Biochemist: The target is a thiol-disulfide isomerase or thioredoxin from Streptosporangiales, possibly one domain of the full protein. The binder is a nanobody of 116 residues, and both chains are numbered sequentially.
Target sequence: MTGPTIDEIGGPRGERATLVLFSTAFCAPCRATRRVLNEVAAIVSGVAVVEVDAESRLDLVRGLDVTSTPTVLVLDGAGAIVKRASGQPRKIDVIAALGAV
Starting nanobody: EVKLVESGGGLVQPGGSLRLSCAASGSIFRFLVMGWYRQTPGKQRDLVADIHSDGSIKYGDSVKGRFTISRDNTKNTVYLQMNSLKPEDTAVYYCYGLDVENRFYWGQGTQVTVSS

Predicted complex (target, then binder):
């Protein structure tokens, strides 16, 4: 797979950035991560949050080498992946990553 | 070290059947989910079936009613019974697992070819 773009992932595209969360159904840290990302998107304008159900999108999980859930990808305004984090991120680290886009 | 090893692929005529097996090797461990996805050339990968530790089963729309997934916890093995096979079922079938720490594991794949 050539590296997927925001178009291959789908969902809303943030003008400034898009936060993509890979999650599974029985994943407490995924639920905590979703909360963090939504809080950050409420604070930082132009940021969309897209949640990907990993079980439904194994093509993306395998193609992007997502090794665990949660995984967060940070996409810039052009839809290119600029950062990723495995595991539940801290809110401050998500904000810092958005500052670099 | 956990490895997933598939077997049972091959060439079969339309309307035929195959049974895939996927065994997890290594130390005693627990998977939340074990299942199968497939890769067809020129198409995106899609879920075939998976089975959760709580007993929940999910099938892809195109295989529902024709394929049956099951697992044998005493052997750490998941099975896929594929009946009424069609040419569009031709693909590489991959076993996958999601462990209790939410980590993904992948098999190397087994080719299934449905052709007259």
């Amino acid at each position: 797979m050539t590296g997927p773009t925001i178009d291959e992932i789908g969902g809303p595209r943030g003008e400034r950035a898009t936060l993509v969360l890979f999650s599974t159904a029985f994943c407490a840290p995924c639920r905590a991560t979703r909360r963090v990302l939504n809080e950050v998107a409420a604070i930082v304008s132009g940021v969309a949050v897209v949640e990907v159900d990993a079980e439904s999108r194994l093509d993306l999980v395998r193609g992007l080498d997502v090794t665990s859930t949660p995984t967060v990808l940070v996409l810039d305004g052009a839809g290119a992946i600029v950062k990723r984090a495995s595991g539940q991120p801290r809110k401050i680290d998500v904000i810092a990553a958005l500052g670099a886009v | 070290e956990v490895k997933l090893v598939e077997s049972g692929g091959g060439l079969v005529q339309p309307g035929g059947s195959l049974r895939l097996s996927c065994a997890a090797s290594g130390s005693i461990f627990r998977f939340l989910v074990m299942g199968w996805y497939r890769q067809t050339p020129g198409k995106q990968r899609d879920l075939v079936a998976d089975i959760h530790s709580d007993g929940s089963i999910k099938y892809g729309d195109s295989v529902k009613g024709r394929f049956t997934i099951s697992r044998d916890n005493t052997k750490n093995t998941v099975y896929l019974q594929m009946n009424s096979l069609k040419p569009e079922d031709t693909a590489v079938y991959y076993c996958y697992g999601l462990d209790v720490e939410n980590r993904f594991y992948w098999g190397q794949g087994t080719q299934v070819t449905v052709s007259s």
Where on the target does the nanobody sit?

Structural biologist: It sits on a helix and two neighbouring loops. The helix offers the target's Ala54, Leu58 and Val61 as greasy surface, with Glu55, Asp59 and Arg62 adding charge. One loop carries Thr24, Phe26 and Cys27, the last belonging to the CxxC motif typical of thioredoxins. The other runs from Val66 to Thr69. In the starting complex, the binder's Tyr96 and Trp106 lie against target Leu58, Phe104 reaches Val61 and the 67–69 loop, and His52 touches Phe26. Everything here is computed: both the complexes and the binding outcomes come from models of target and binder together, not from measurements.

Biochemist: The first candidate is Y96I/F104Y, two substitutions in CDR3. One replaces an aromatic with an aliphatic side chain, and the other adds a hydroxyl to a phenylalanine. How does it fare?

Structural biologist: It is predicted to be strongly damaging, so the starting design remains the baseline. Binder Tyr96 packs against target Leu58, while Phe104 covers Val61, Thr67, Ser68 and Thr69 and pairs backbone to backbone with Thr67. The model finds no dependable pose for the variant, so its new contacts can't be read. Placing a polar hydroxyl in a largely greasy contact may contribute, but the two changes can't be separated.

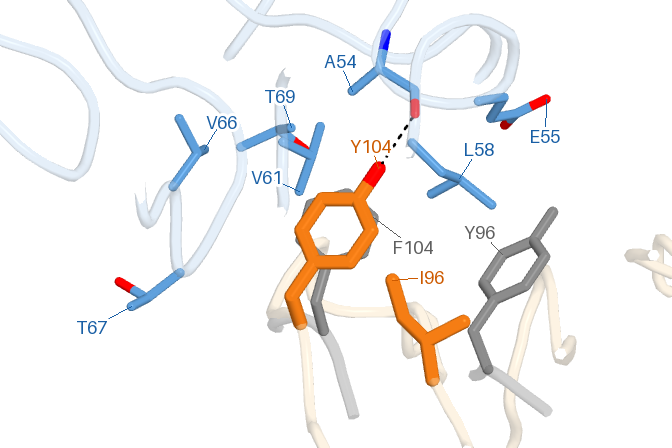
Close-up of Y96I/F104Y, with old side chains in gray, new ones in orange and target residues, including Leu58, Val61 and Thr67, in blue. Only one of the repeated predictions is pictured each time, with dashes for its possible hydrogen bonds; some don't hold up in repeat predictions, and the text doesn't count them.

Biochemist: Next is L32Y/H52K. Position 32 is in CDR1 and goes from aliphatic to aromatic; position 52 is in CDR2 and gains a full positive charge.

Structural biologist: This pair is predicted to be highly advantageous, and both substitutions enter the baseline. Leu32 only grazed target Phe26, whereas Tyr32 packs on it, taking over from His52. Lys52 now lies loosely near target Glu55. Elsewhere, binder Leu98 gains contact with Glu55, and Asn102 gains hydrogen bonds to Thr24 and to the backbone of Phe26. Phe104 gives up its packing on Thr67 and Ser68 but now rests on Ala54, Leu58 and Val61. Aromatic contact with Phe26 plausibly helps, though the pair shares the credit.

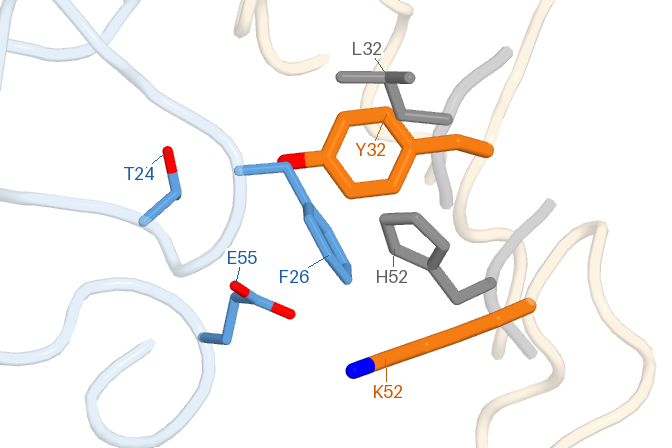
Close-up of L32Y/H52K with target Thr24, Phe26 and Glu55.

Biochemist: What if the same two positions become Y32W/K52F, a larger aromatic in CDR1 and an uncharged one in CDR2?

Structural biologist: Predicted affinity is lower, and the baseline stands. Trp32 still packs on target Phe26, and Phe52 stays as loosely placed near Glu55 as Lys52 was. The contact pattern therefore hardly explains the drop. Losing a positive charge beside an acidic residue is one possible reason, but the tryptophan can't be ruled out.

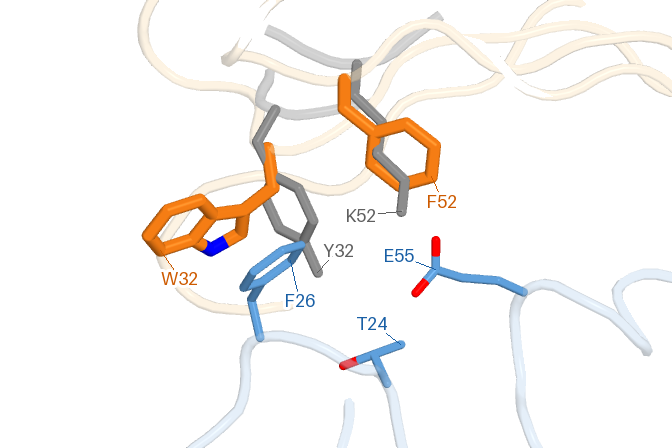
Close-up of Y32W/K52F with target Thr24, Phe26 and Glu55.

Biochemist: Consider Y32P/F104H, which puts proline in CDR1 and a smaller, more polar ring in CDR3.

Structural biologist: The model rates it as severely damaging, and neither change is kept. In the baseline, Tyr32 packs on target Phe26 and Phe104 sits on Ala54, Leu58 and Val61. No trustworthy pose emerges for the variant. Proline has no aromatic ring to offer Phe26, and histidine suits a greasy surface less well, so either change could be responsible.

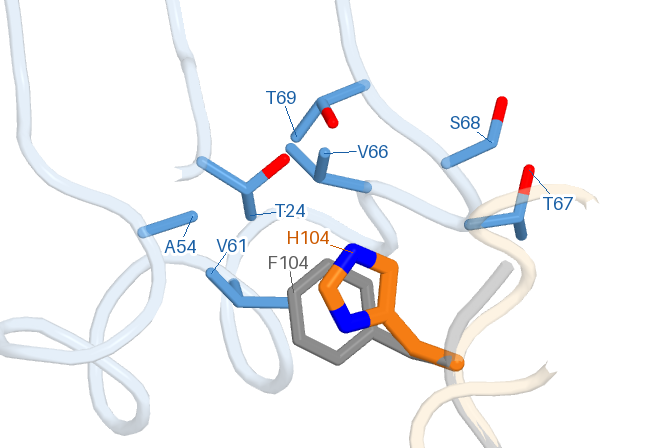
Close-up of F104H, laid onto the earlier design's pose, with target Ala54, Val61 and Thr67 among the residues drawn.

Biochemist: R103E/F104L changes two neighbours in CDR3. One reverses a charge; the other keeps a hydrophobic side chain but loses the ring.

Structural biologist: A large loss is predicted, so the baseline is unchanged. Arg103 makes only light contact with target Thr67 and Ser68, while Phe104 holds the greasy face of the helix. Again the variant has no reliable placement. Leucine is hydrophobic but smaller and not aromatic, which may leave that face poorly filled; the charge reversal could matter too.

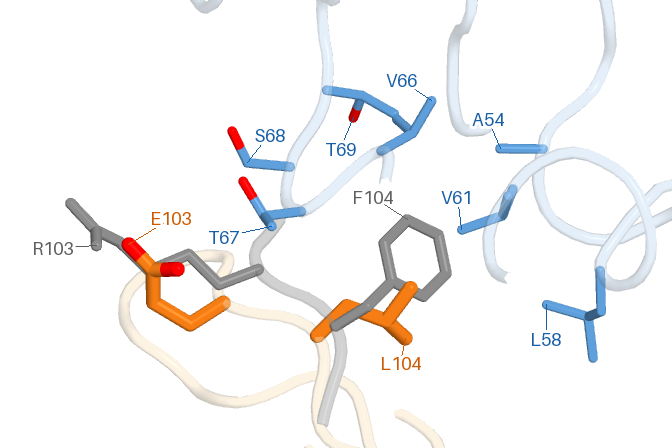
Close-up of R103E/F104L, laid onto the earlier design's pose, with target Leu58, Val61 and Thr67 among the residues drawn.

Biochemist: D99S/E101S replaces two acidic CDR3 side chains with small, neutral serines. What does that do?

Structural biologist: It is predicted to be advantageous, and the baseline now carries Ser99 and Ser101 alongside Tyr32 and Lys52. The contacts offer little explanation: Asp99 had no steady partner, and Glu101 only brushed target Thr69. Phe104 regains packing on Thr67, but Tyr37 loses its hydrogen bond to Arg62 and Trp106 its contact with Val61. Less negative charge facing a site that contains Glu55 and Asp59 is a reasonable inference.

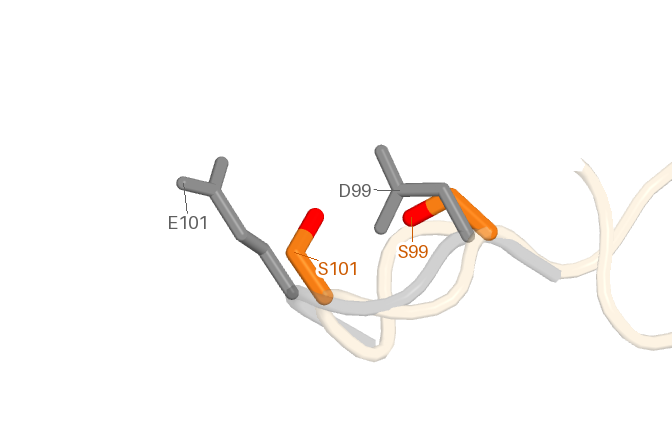
Close-up of D99S/E101S, with no target residue close enough to be drawn.

Biochemist: Now Y32L/S99D, which makes position 32 aliphatic and position 99 acidic, as both were at the start.

Structural biologist: It is predicted to be strongly damaging, so Tyr32 and Ser99 stay. Leu32 has no steady contact where Tyr32 packed on target Phe26, and Asp99 touches nothing consistently. Tyr37 recovers its hydrogen bond to Arg62 and Trp106 its packing on Val61, yet these don't compensate, and Phe104 loses Thr67 again. The missing aromatic contact is the likeliest visible cause, though the new acid may add to it.

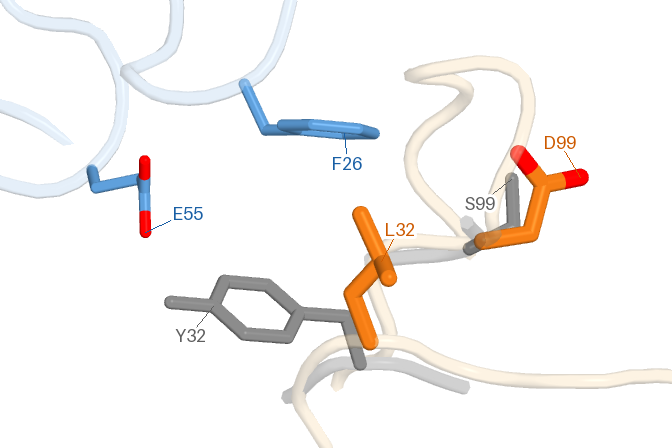
Close-up of Y32L/S99D with target Phe26 and Glu55.

Biochemist: Y96K/F104Y places a long, charged side chain at 96 and a tyrosine at 104. Is that accepted?

Structural biologist: No, predicted affinity is far lower, and the baseline holds. Tyr96 packs on target Leu58, and Phe104 now touches Thr24, Ala54, Leu58, Val61 and Thr67. The model can't place the variant with confidence. A charged lysine is a poor match for Leu58, but the effect of F104Y isn't isolated here either.

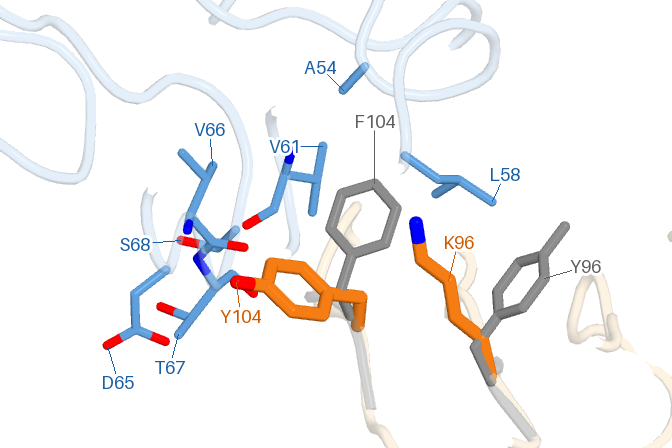
Close-up of Y96K/F104Y, laid onto the earlier design's pose, with target Leu58, Val61 and Thr67 among the residues drawn.

Biochemist: I28L/M34I swaps hydrophobic residues for one another at two CDR1 positions.

Structural biologist: The pair is predicted to be tolerated, with essentially no change in affinity, and it isn't carried forward. None of the four side chains, old or new, has a steady target contact. Tyr94 in the framework gains a hydrogen bond to target Arg62, without a predicted benefit. Similar size and polarity probably explain the neutrality.

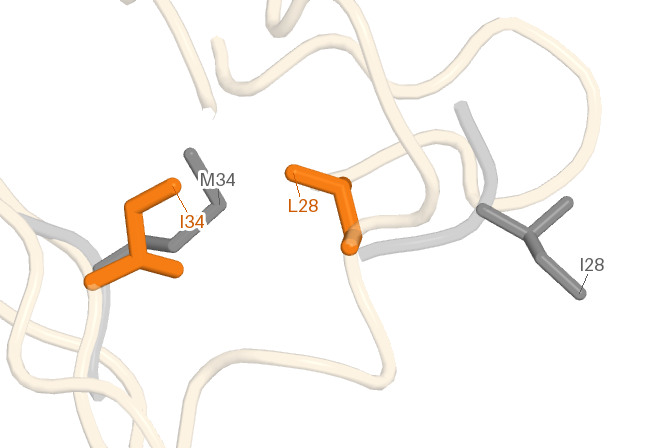
Close-up of I28L/M34I, with the old binder laid onto the new pose and no target residue close enough to be drawn.

Biochemist: In CDR2, K52R/D54S keeps the positive charge at 52 and removes a negative one at 54.

Structural biologist: Predicted affinity stays about the same, so the baseline keeps Lys52 and Asp54. Lys52 lies only loosely near target Glu55, while Arg52 forms a salt bridge with it. Position 54 has no steady contact before or after. The extra salt bridge brings no predicted gain, perhaps because lysine already supplies the favorable charge.

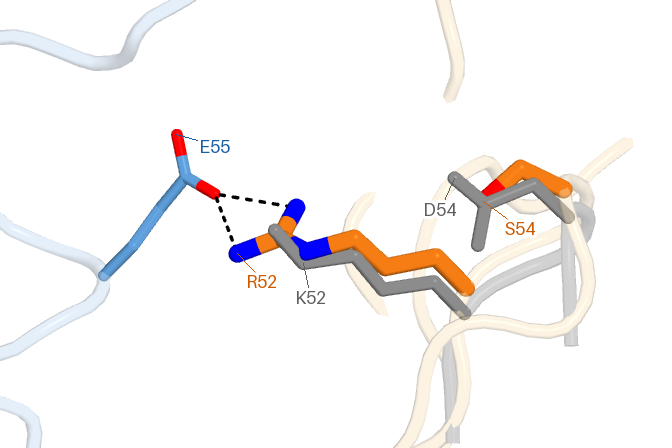
Close-up of K52R/D54S with target Glu55.

Biochemist: Y32F/L98S removes only a hydroxyl in CDR1, but trades a greasy side chain for a small polar one in CDR3.

Structural biologist: The prediction is a severe loss, and both baseline residues remain. Tyr32 packs on target Phe26, and Leu98 on Thr24 and Glu55. The variant yields no dependable pose. Serine is too small to replace leucine's bulk, which makes L98S a strong suspect, but Y32F isn't cleared.

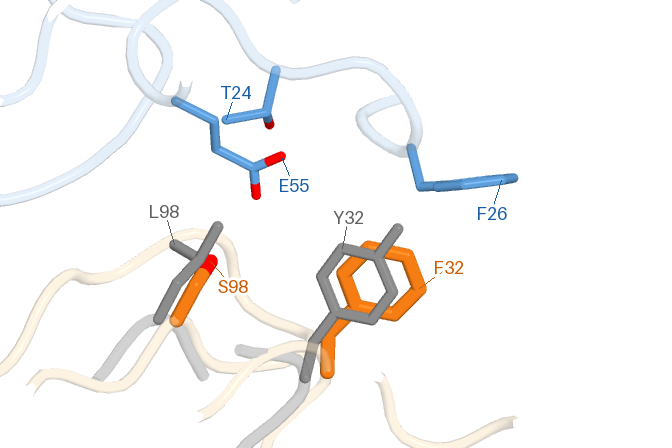
Close-up of Y32F/L98S with target Thr24, Phe26 and Glu55.

Biochemist: K52D/S101D introduces an acid in CDR2 and another in CDR3.

Structural biologist: It is predicted to be highly damaging and is dropped. Asp52 loses even the loose contact with target Glu55, and Asp101 finds no steady partner. Asn102 loses its hydrogen bonds to Thr24 and the Phe26 backbone. Tyr37 regains its bond to Arg62 and Phe104 packs on Thr69, but neither rescues the candidate. Negative charge near Glu55 would be expected to repel.

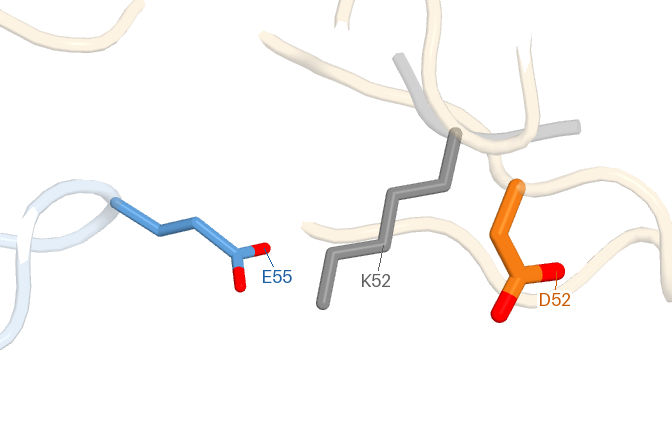
Close-up of K52D with target Glu55.

Biochemist: L98N/F104T makes two hydrophobic CDR3 positions polar. What follows?

Structural biologist: A very large drop in predicted affinity follows, and the baseline is kept. Leu98 packs on target Thr24 and Glu55, and Phe104 spans Ala54, Leu58 and Val61 as well as two threonines. No confident arrangement is found for the variant. Swapping greasy bulk for smaller or polar side chains probably costs contact at one or both positions.

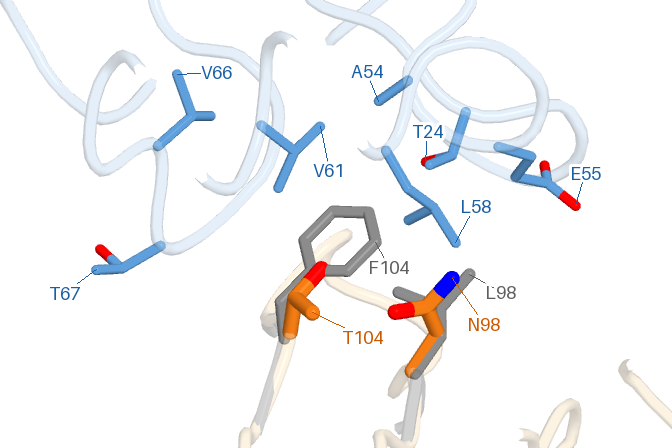
Close-up of L98N/F104T, laid onto the earlier design's pose, with target Thr24, Glu55, Leu58 and Val61 among the residues drawn.

Biochemist: K52F/R103Y exchanges two positive residues, one in CDR2 and one in CDR3, for aromatics.

Structural biologist: It is predicted to be severely damaging, so Lys52 and Arg103 stay. Both make only light contacts, Lys52 near target Glu55 and Arg103 near Thr67 and Ser68. With no reliable pose for the variant, the contacts don't explain the size of the loss. Removing two positive charges from a partly acidic site may contribute.

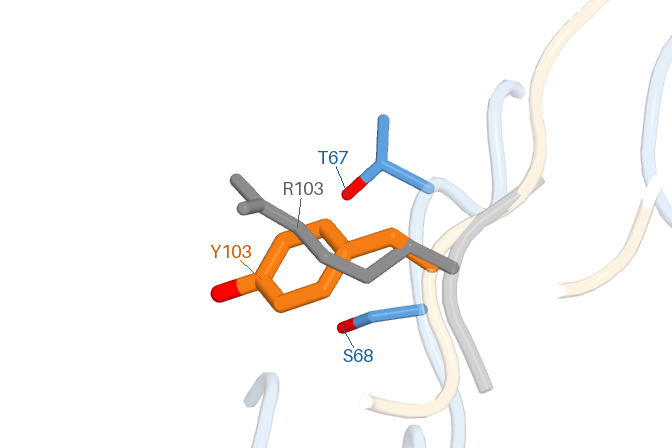
Close-up of R103Y with target Thr67 and Ser68.

Biochemist: How about Y32L/L98S, which gives an aliphatic side chain in CDR1 and a small polar one in CDR3?

Structural biologist: Predicted affinity falls sharply, and the baseline doesn't move. Tyr32's packing on target Phe26 and Leu98's on Thr24 and Glu55 are both at stake, and the model has no trustworthy pose to replace them. Losing the ring and the leucine's bulk could each hurt; this pair can't rank them.

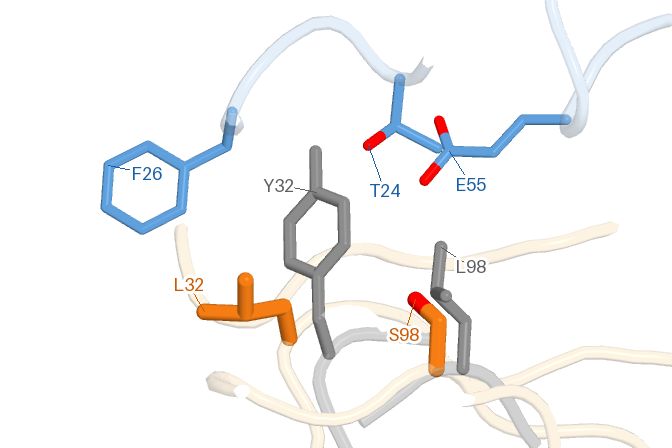
Close-up of Y32L/L98S with target Thr24, Phe26 and Glu55.

Biochemist: I57L/S101R makes a mild hydrophobic swap in CDR2 and adds a positive charge in CDR3.

Structural biologist: It is predicted to be tolerated, with no meaningful change, and the baseline keeps Ile57 and Ser101. Neither position has a steady target contact before or after. That absence fits the neutral result, and a positive charge at 101 appears acceptable in this context.

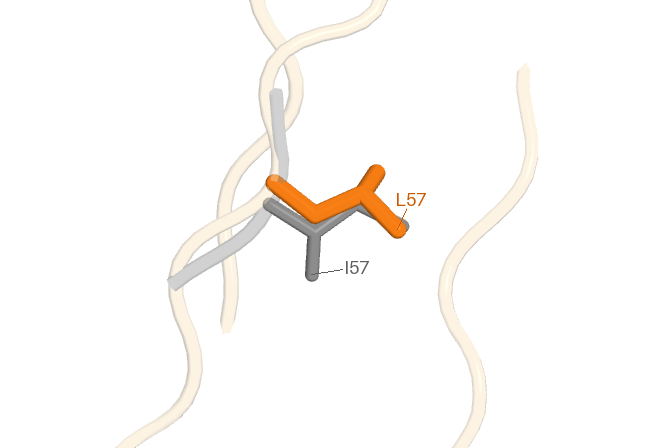
Close-up of I57L, with no target residue close enough to be drawn.

Biochemist: N102P/R103N puts proline in the middle of CDR3 and removes the neighbouring charge.

Structural biologist: This one is predicted to be damaging, and the baseline is retained. Asn102 hydrogen-bonds to target Thr24 and the Phe26 backbone, packs on Cys27, and pairs backbone to backbone with Thr69. Pro102 keeps only the Cys27 contact. Asn103 stays lightly placed near Thr67 and Ser68, as Arg103 was. The lost hydrogen bonds are the likely reason, since proline's side chain can't form them.

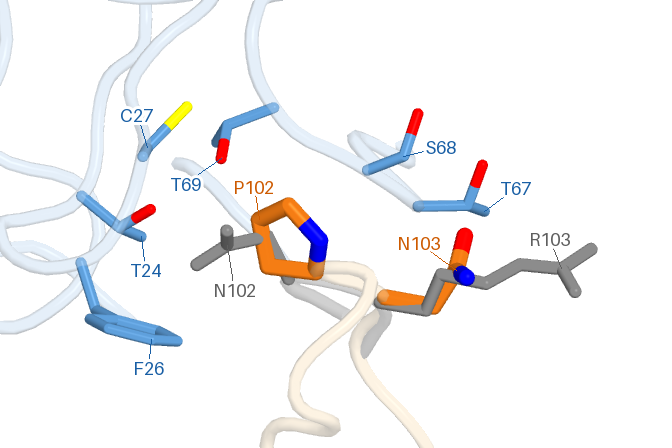
Close-up of N102P/R103N with target Thr24, Phe26, Cys27 and Thr69 among the residues drawn.

Biochemist: And K58Y/N102S, which replaces a CDR2 lysine with an aromatic and shortens the side chain at 102?

Structural biologist: It is predicted to be strongly damaging, so Lys58 and Asn102 remain. Lys58 only skims target Glu55, whereas Asn102 holds the hydrogen bonds to Thr24, Phe26 and Thr69. The variant has no dependable pose. Serine is shorter and lacks the amide group, so it may not span the same contacts, but K58Y could share the blame.

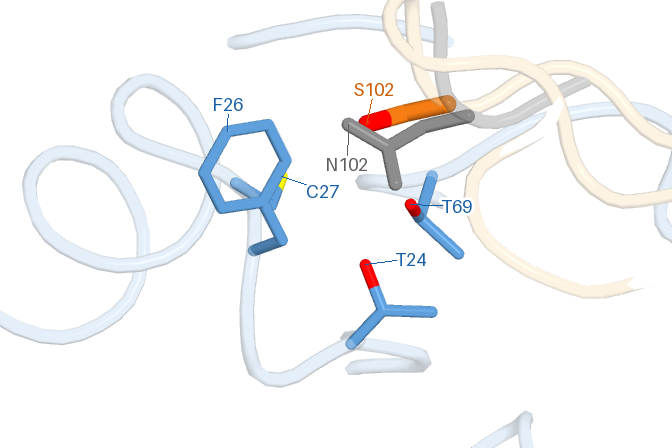
Close-up of N102S with target Thr24, Phe26, Cys27 and Thr69.

Biochemist: Which design stands at the end, and how does it differ from the start?

Structural biologist: The best design is the baseline carrying L32Y, H52K, D99S and E101S. Its predicted affinity is far higher than the starting design's, though the modelled interface is only moderately confident and real binding is untested.
Final nanobody: EVKLVESGGGLVQPGGSLRLSCAASGSIFRFYVMGWYRQTPGKQRDLVADIKSDGSIKYGDSVKGRFTISRDNTKNTVYLQMNSLKPEDTAVYYCYGLSVSNRFYWGQGTQVTVSS

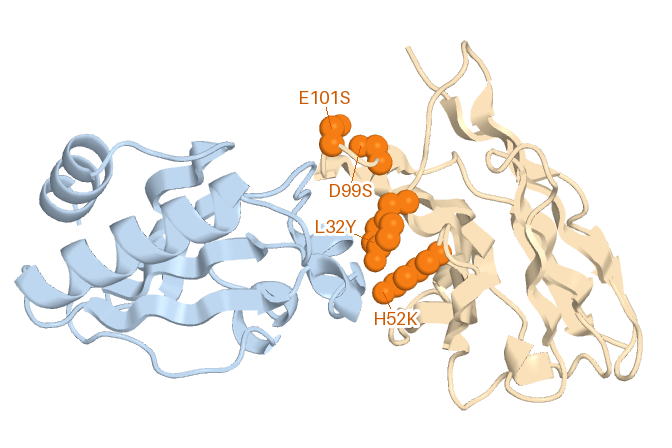
The whole final complex, with the target in pale blue, the binder in pale orange and the side chains that differ from the start as orange spheres.

Biochemist: So what does this target want from a binder?

Structural biologist: The predictions favor an aromatic side chain at binder position 32, against target Phe26. Tyrosine is the best seen; leucine and proline fare badly, and tryptophan and phenylalanine appear only in losing pairs. Position 104 favors phenylalanine over the helix's greasy face: tyrosine, histidine, leucine and threonine all sit in losing pairs. Tyr96 against Leu58 and Leu98 against Thr24 and Glu55 also look worth keeping, as does Asn102 for its hydrogen bonds.

Near target Glu55, position 52 favors a positive charge, with lysine and arginine predicted to be about equal. At 99 and 101, neutral serines are preferred to the original acids, and arginine at 101 is tolerated. Arg103 is best left alone, since every pair that replaces it loses. Framework residues Tyr37 and Trp106 contact Leu58 and Arg62 but were never varied, so their importance is untested.

What to avoid, then, is added negative charge near the acidic patch and small or polar replacements at the greasy contacts. Positions 28, 34, 54 and 57 have no steady contact and accept the mild changes seen. Because every candidate changes two positions at once, these are leanings for single residues, not proofs.